The binder in these notes covers two neighbouring surfaces of its target: a patch of strands, with greasy and aromatic side chains flanked by charged ones, and a shallow hydrophobic groove between helices. The target is the pyrroloquinoline quinone biosynthesis protein PqqD, from an unclassified member of Candidatus Rokubacteria. The binder is a 66-residue minibinder with a long N-terminal loop followed by two helices. Nothing here was measured in a lab: the structures are computed, and each effect is called from how a structure prediction model rates the interface.

Target sequence: MTRNGLPERVELASQVTVRLGPERGFLFHQRTGRIYSLSGTAALATARMAEGCSVDQVVDAVLDAFDADGGAVREGLQTLIDDLVREGLATVHG
Starting binder sequence: SLNLFAPLEGFAANANAPPARSPEEVRRRVREIVRRVRAVIASDISEDERRNFRELLALLEAFLAQ

In the starting model, the binder's loop does two jobs. L4, F5 and L8 reach into the helical groove, near target residues T41, A42, A72, V73 and D83. Further along, the backbone of E9, F11 and A20 hydrogen-bonds with the backbone of target S37, I35 and T32, while the side chain of N14 hydrogen-bonds to the backbone of G33 and I35. Helix 1 sets V26, V30 and I33 against the strands. Helix 2 places L56, L59, L60 and F63 over a greasy patch around target F26, F28 and I35, and its polar residues D48, E49, N52 and E55 line the charged rim formed by R19, E23 and R24.

The first variant combines L8->Y in the loop with V30->K in helix 1. The model suggests that the pair leaves affinity for the target much lower than before, so neither is kept. L8 sits against L38, D83 and L84 of the target, and V30 against F28. No trustworthy placement is predicted for either new side chain. One plausible reason is that lysine puts a charge where a greasy valine met an aromatic ring, but the two substitutions cannot be separated.

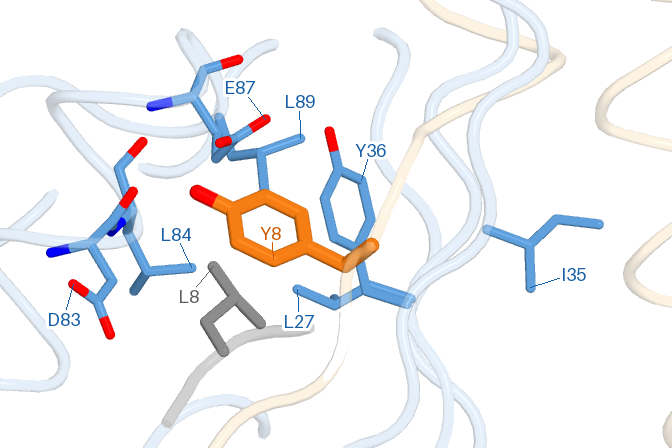
L8->Y, with the old side chain in gray, the new one in orange and target residues including Y36, D83 and L84 in blue; the variant is laid onto the earlier design's pose. In every panel, a dashed line is a polar contact in that particular model; the text goes by what most predictions agree on, which may be fewer bonds.

Next come L4->F in the loop and V26->N in helix 1. This double variant's affinity is estimated to be far lower than that of the best design so far, which stays as it was. L4 rests on the small residues A68 and A72, and its backbone hydrogen-bonds to T41; V26 lies on G33. The new side chains have no reliable predicted position. The polar asparagine may suit a greasy contact poorly, though the larger phenylalanine could equally be at fault.

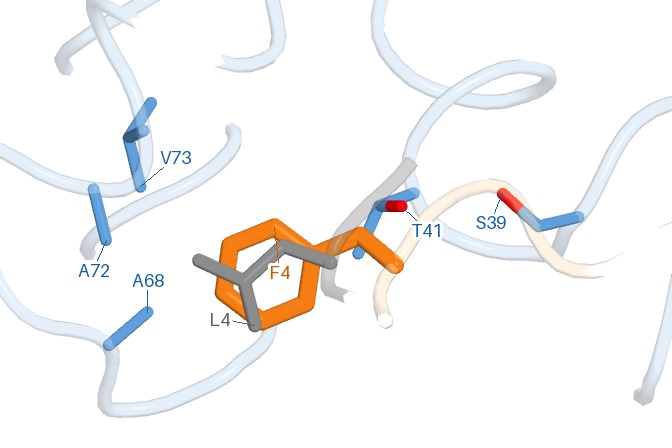
L4->F in the loop, near target residues T41, A68, A72 and V73.

Now a single substitution in helix 2, N52->I. Engineered into the best design so far, it is predicted to loosen binding to the target, and it is dropped. The N52 side chain hydrogen-bonds to the backbone of E23 and touches P22, R24 and F26. I52 still lies against R24 and F26, and now G21, but a hydrocarbon side chain cannot hydrogen-bond. That loss probably matters. Contacts from P19 and A20 to T32 also disappear, far from the substitution.

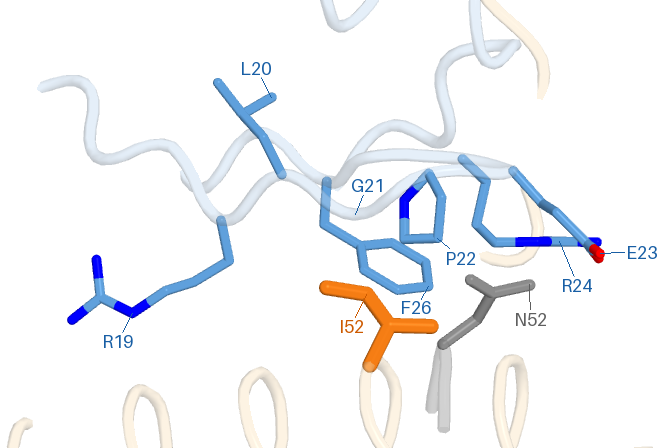
N52->I in helix 2, near target residues P22, E23, R24 and F26.

The next variant carries L8->R in the loop with L56->M and L60->F in helix 2. It behaves, in the model, as a compromised binder, and is set aside. M56 still meets F26, and F60 still meets F28 and I35, so those two exchanges keep their contacts. R8 does not: it only grazes S37, having left L38, D83 and L84. A charged side chain is probably a poor replacement for leucine in this greasy spot, but with three substitutions made together that remains a suspicion.

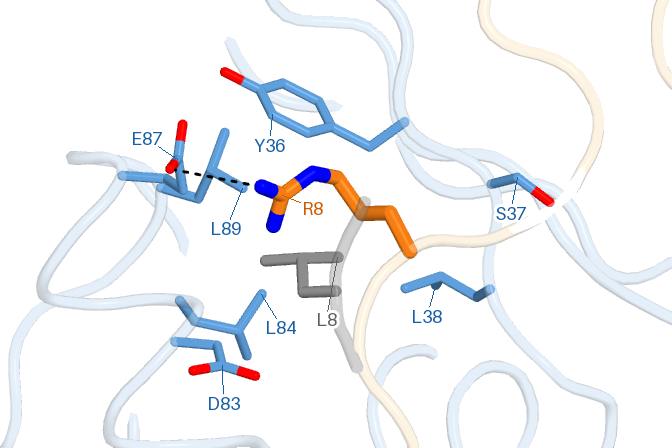
L8->R in the loop, near target residues S37, L38, D83 and L84.

L4->P and G10->P in the loop are then joined by N52->E in helix 2. The predicted outcome of the trio is a destabilized complex with the target, and the best design so far is unchanged. P4 keeps the backbone hydrogen bond to T41, and P10 touches the target as lightly as G10 did. E52 hydrogen-bonds to the backbone of E23 and R24 and forms a salt bridge with R24, but E49 loses its own salt bridge to that arginine. The new ion pair may therefore replace an old one more than add to it.

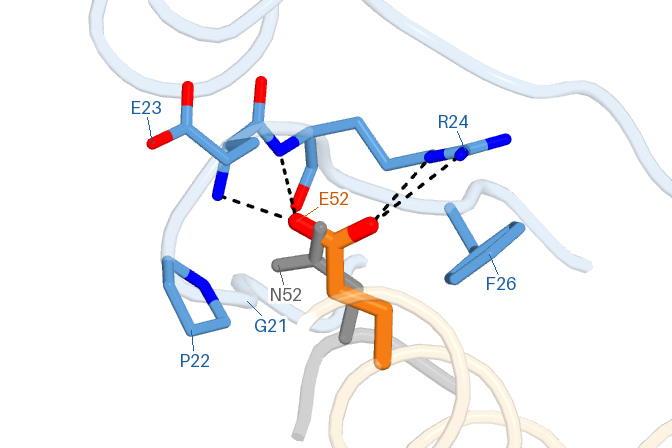
N52->E in helix 2, near target residues P22, E23, R24 and F26.

The next pair is R36->Y in helix 1 and R51->E in helix 2. Predicted effect on affinity: beneficial. Both are carried forward. R36 has no steady contact with the target, and neither does Y36. R51 lies on P22, and so does E51. The one listed gain is elsewhere, where the binder's F11 now meets F26. These contacts do not really explain the improvement, and nothing shows which substitution is responsible.

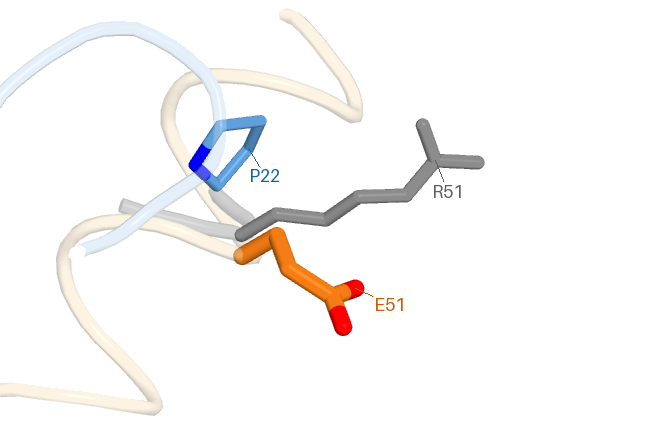
R51->E in helix 2, near target residue P22.

On this new background, N52->H is tried alone. The model suggests that it leaves affinity for the target much lower than before, and asparagine stays. H52 touches more residues than N52 did, spreading over R19, L20, G21, P22 and F26, yet the hydrogen bond to the backbone of E23 is gone. The likely lesson is that contact area does not make up for a lost polar partner here.

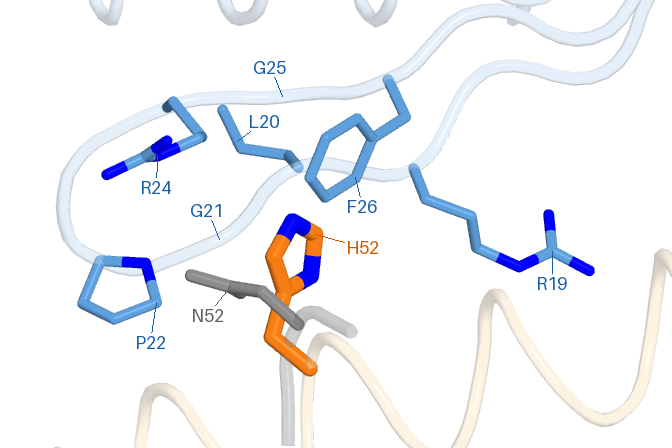
N52->H in helix 2, near target residues R19, P22, R24 and F26, with the old binder laid onto the new pose.

Two neighbours on helix 2 change next, N52->E and E55->Q. The variant's affinity is estimated to be lower than that of the best design so far, which is retained. E52 again makes hydrogen bonds to the backbone of E23 and R24 and a salt bridge with R24. Q55, however, only brushes R19, L20 and G21, where E55 had packed against R19 and L20. Glutamine is neutral, so it probably offers less to the positive R19, though E52 may share the blame.

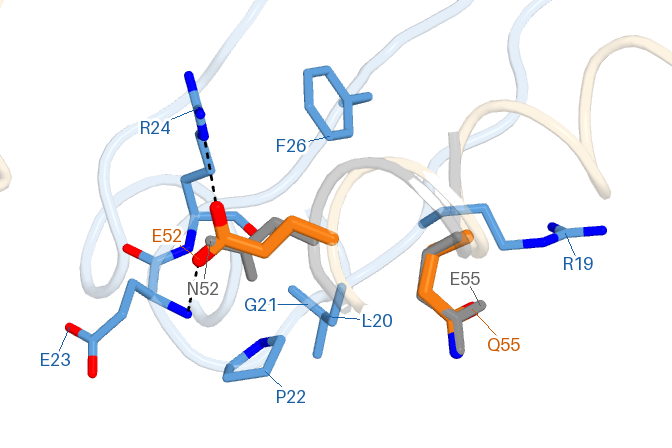
N52->E and E55->Q in helix 2, near target residues R19, L20, E23 and R24.

The following variant has L4->I and F5->I in the loop and E55->D in helix 2. Engineered into the best design so far, the three together are predicted to loosen binding to the target, and none is kept. F5 fills the groove between T41, A42, A45, G76, L77 and L80; I5 lies instead on Y36 and D83. I4 moves from A72 to T79 and L80. D55 keeps the negative charge but barely reaches the target, perhaps because aspartate is shorter. The contributions cannot be divided.

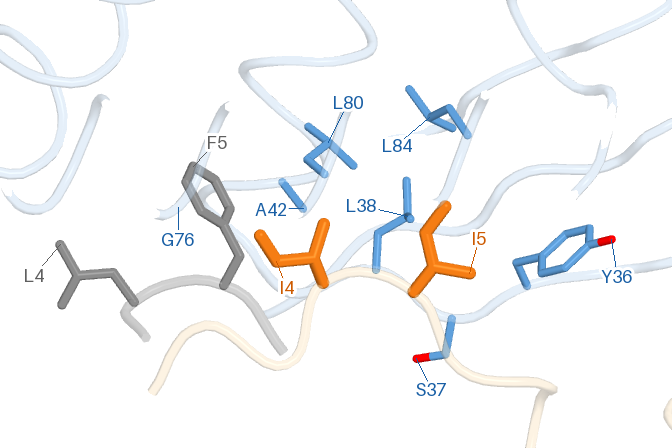
L4->I and F5->I in the loop, near target residues Y36, A42, G76 and L80, with the old binder laid onto the new pose.

D48->F and N52->I, both in helix 2, come next. In the model this variant behaves as a badly compromised binder, and it is discarded. D48 sits close to E23, a residue of the same charge, and N52 hydrogen-bonds to the backbone of E23. Neither new side chain can be placed with confidence. N52->I alone was already predicted to weaken binding in the starting design, and losing asparagine's polar contact probably hurts here too; how much D48->F adds is unclear.

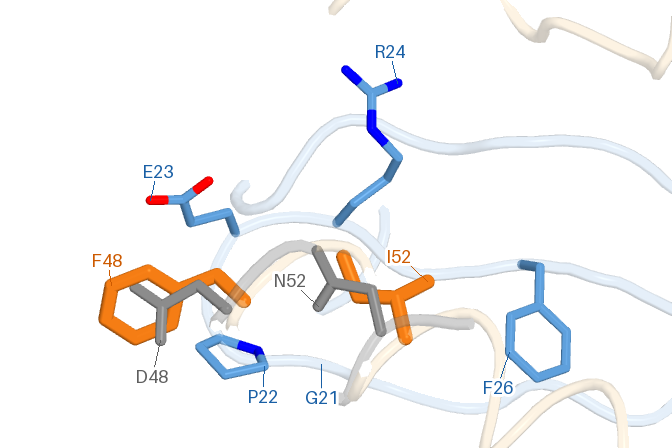
D48->F and N52->I in helix 2, near target residues P22, E23, R24 and F26.

Position 48 is revisited alone, with D48->G. Predicted outcome: the complex with the target is stabilized, and glycine is carried forward. D48 packs against E23 although both are negatively charged. G48 has no side chain to speak of and merely skims P22 and E23, while E55 now touches G21. The simplest inference is that removing a like charge from beside E23 relieves repulsion.

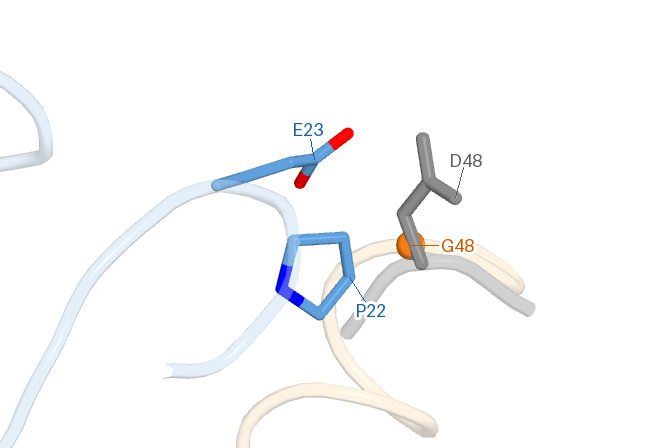
D48->G in helix 2, near target residues P22 and E23.

E55->Y follows, again in helix 2. Predicted effect on affinity: strongly detrimental, so E55 remains. Y55 covers more of the target than E55 does, touching R19, L20, G21 and P22. Meanwhile N52 loses its hydrogen bond to the backbone of R24, and F53 loses F26. The acid's negative charge, well suited to a site beside R19, is also gone, which may be the main cost.

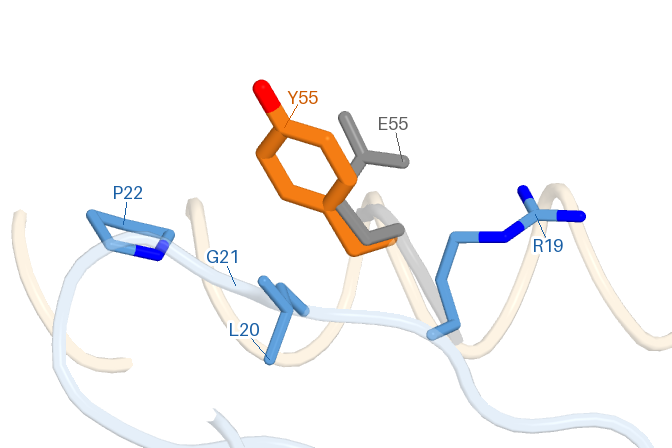
E55->Y in helix 2, near target residues R19, L20, G21 and P22.

Back in the loop, F5->T is combined with G10->T. The model suggests that the pair leaves affinity for the target about where it was, and the best design so far is not replaced. This is surprising, because F5 packs against seven groove residues, among them T41, V73 and L80, and T5 has no steady contact at all. N14 also loses its hydrogen bond to the backbone of I35. The contacts do not explain why so little changes.

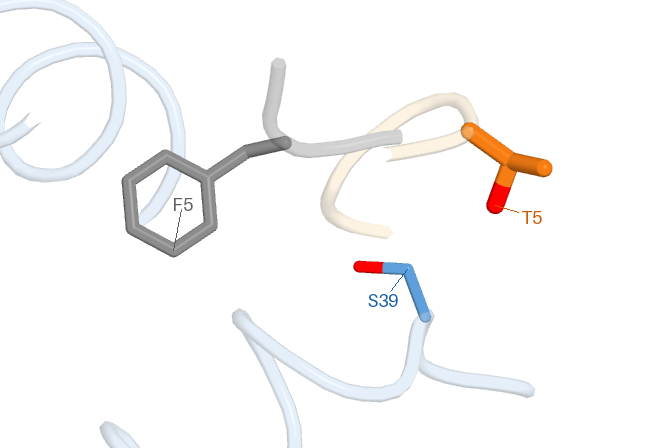
F5->T in the loop, near target residue S39, with the old binder laid onto the new pose.

Three substitutions arrive together next: N14->W in the loop, with L56->Y and F63->T in helix 2. The variant's affinity is estimated to be far lower than that of the best design so far, and all three are rejected. N14 hydrogen-bonds to the backbone of G33 and I35, L56 meets F26, and F63 meets F28 and Q30. None of the replacements has a dependable predicted pose. Threonine is smaller and more polar than phenylalanine, which may weaken the greasy patch, but any of the three could dominate.

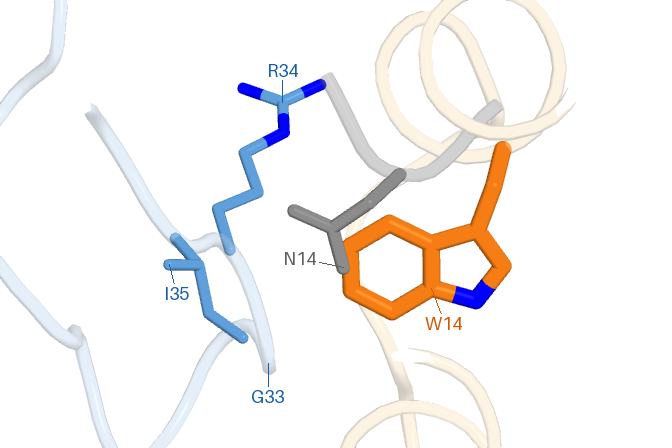
N14->W in the loop, near target residues G33, R34 and I35, with the variant laid onto the earlier design's pose.

N52->L gives helix 2 another greasy side chain at position 52. Engineered into the best design so far, it is predicted to loosen binding to the target considerably, and it goes no further. L52 does find neighbours, in R19, G21, R24 and F26, but the hydrogen bonds to the backbone of E23 and R24 vanish. As with isoleucine, P19 and A20 also lose their contacts with T32. Missing hydrogen bonds again look like the likeliest reason.

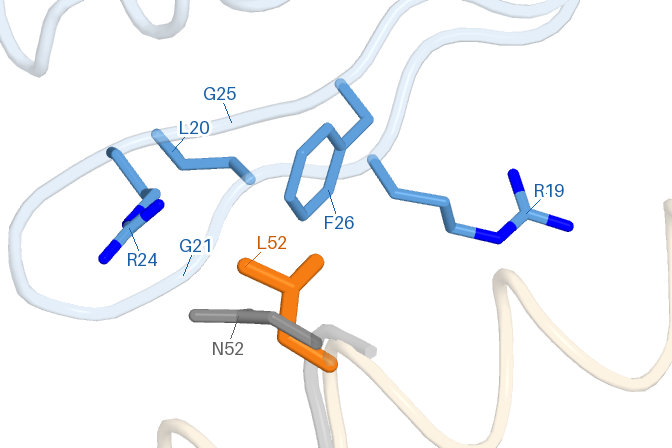
N52->L in helix 2, near target residues R19, G21, R24 and F26, with the old binder laid onto the new pose.

The next variant joins A13->G and A17->Q in the loop with V40->L in helix 1. In the model it behaves as an improved binder, and all three are carried forward. Positions 13 and 40 have no steady contact with the target before or after, and position 17 keeps its backbone hydrogen bond to R34. The gains lie elsewhere: L4 meets V73, the backbone of L8 hydrogen-bonds to D83, and F11 meets Y36. How the substitutions bring this about is not visible in the contacts, and no single one can be credited.

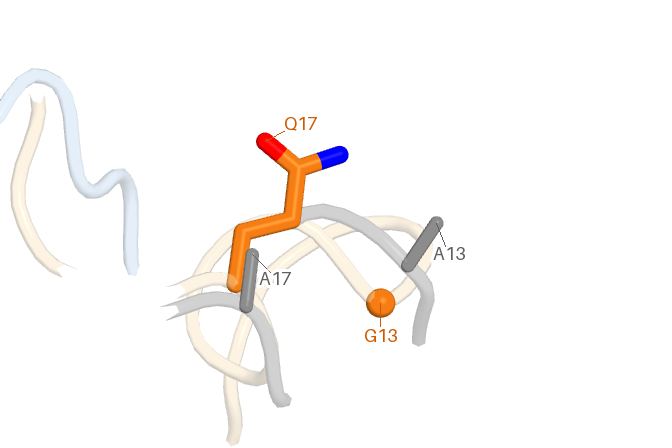
A13->G and A17->Q in the loop, with no target residue close enough to be drawn.

A58->E then adds a charge to helix 2. Predicted outcome: the complex with the target is left essentially unchanged, so alanine stays. A58 only grazes R19, whereas E58 forms a salt bridge with it. That looks attractive, but an exposed ion pair often earns little, since both charges must give up some of their water.

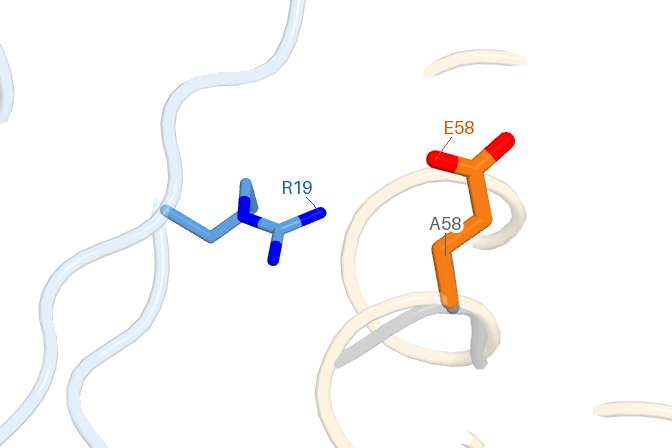
A58->E in helix 2, near target residue R19.

L8->T in the loop is now combined with N52->M and E55->M in helix 2. Predicted effect on affinity: strongly detrimental, and the best design so far stands. T8 keeps the backbone hydrogen bond to D83 and its contacts with Y36 and L38, but loses L84 and E87. M52 gives up the hydrogen bonds to E23 and R24, and M55 touches R19 without a charge to offer it. E49 also loses its salt bridge with R24. Replacing two polar residues with greasy ones on a charged rim probably contributes, in shares that remain unknown.

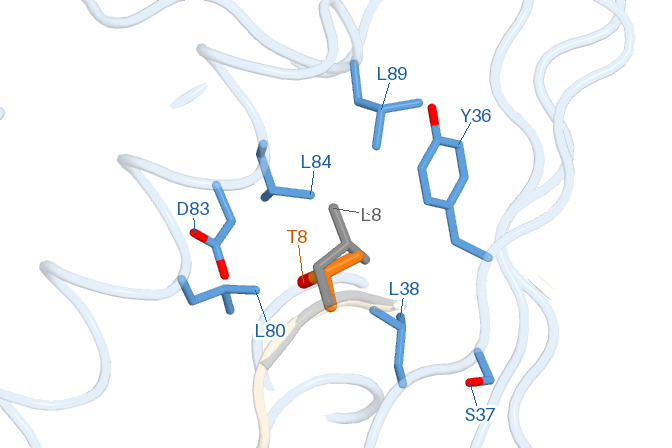
L8->T in the loop, near target residues Y36, L38, D83 and L84.

N14->K tests the loop asparagine alone. The model suggests that it leaves affinity for the target lower than before, and N14 is retained. N14 hydrogen-bonds to the backbone of G33 and I35 and packs on R34 and I35. K14 only grazes R34, and A15 loses its packing on R34 as well. Setting a positive charge beside an arginine is a likely handicap.

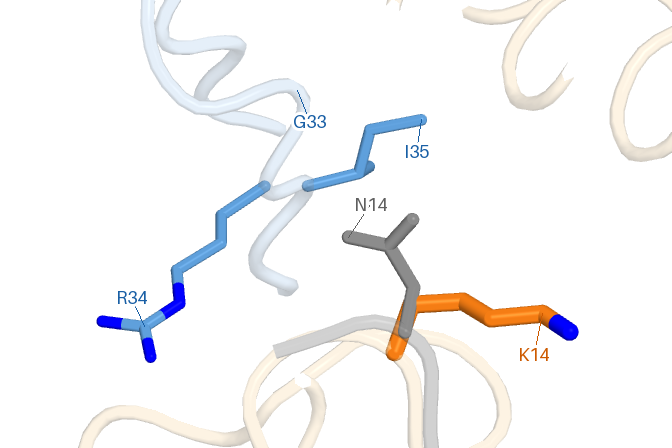
N14->K in the loop, near target residues G33, R34 and I35.

No later variant displaces the one with A13->G, A17->Q and V40->L, so that is the overall best. It differs from the start by those three plus R36->Y, R51->E and D48->G, and its predicted affinity is far higher than the starting design's.

Final binder sequence: SLNLFAPLEGFAGNANQPPARSPEEVRRRVREIVRYVRALIASDISEGERENFRELLALLEAFLAQ

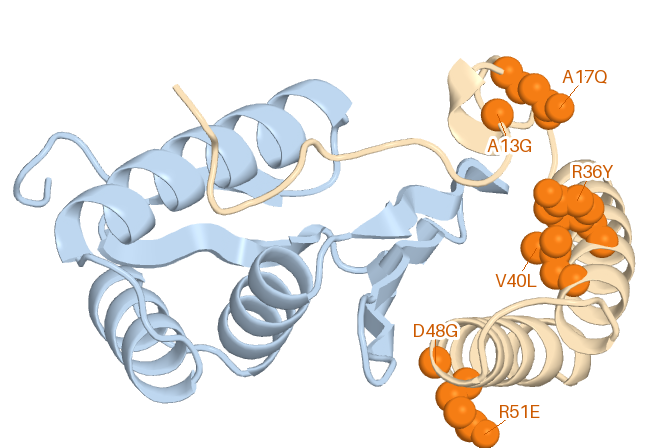
The whole final complex, with the target in pale blue, the binder in pale orange and the side chains that differ from the start as orange spheres.

What, then, does this target want from a binder? At the charged rim, the predictions favor asparagine at position 52, whose side chain hydrogen-bonds to the backbone of E23 and R24. Isoleucine, histidine and leucine each lower predicted affinity when tried alone; glutamate and methionine do so only in company, so the case against them is weaker. Position 55 favors glutamate, near R19. Tyrosine fails there alone, while glutamine, aspartate and methionine appear only in losing combinations. Beside E23, the predictions favor removing the negative charge at position 48, and glycine does this well.

In the loop, N14 suits the exposed backbone of G33 and I35; lysine is predicted to be worse, and tryptophan belongs to a variant that fares worse still. The groove seems to want leucine at positions 4 and 8, since every variant that changes either one loses predicted affinity, though always with other substitutions present. F5 fills the groove in the final model, yet its exchange for threonine, made with G10->T, costs nothing noticeable, so its importance is open. Greasy residues at 26, 30, 56, 59, 60 and 63 cover the strands around F26, F28, G33 and I35. A polar or charged replacement there looks risky, but none was tested alone.

Two cautions remain. More contact is not the same as better predicted binding, as H52 and Y55 show, and a new salt bridge may add nothing, as E58 shows. And some predicted gains, such as those that came with R36->Y and R51->E or with the A13->G group, arise at positions whose own target contacts hardly change, so they are best treated as useful results still lacking an explanation.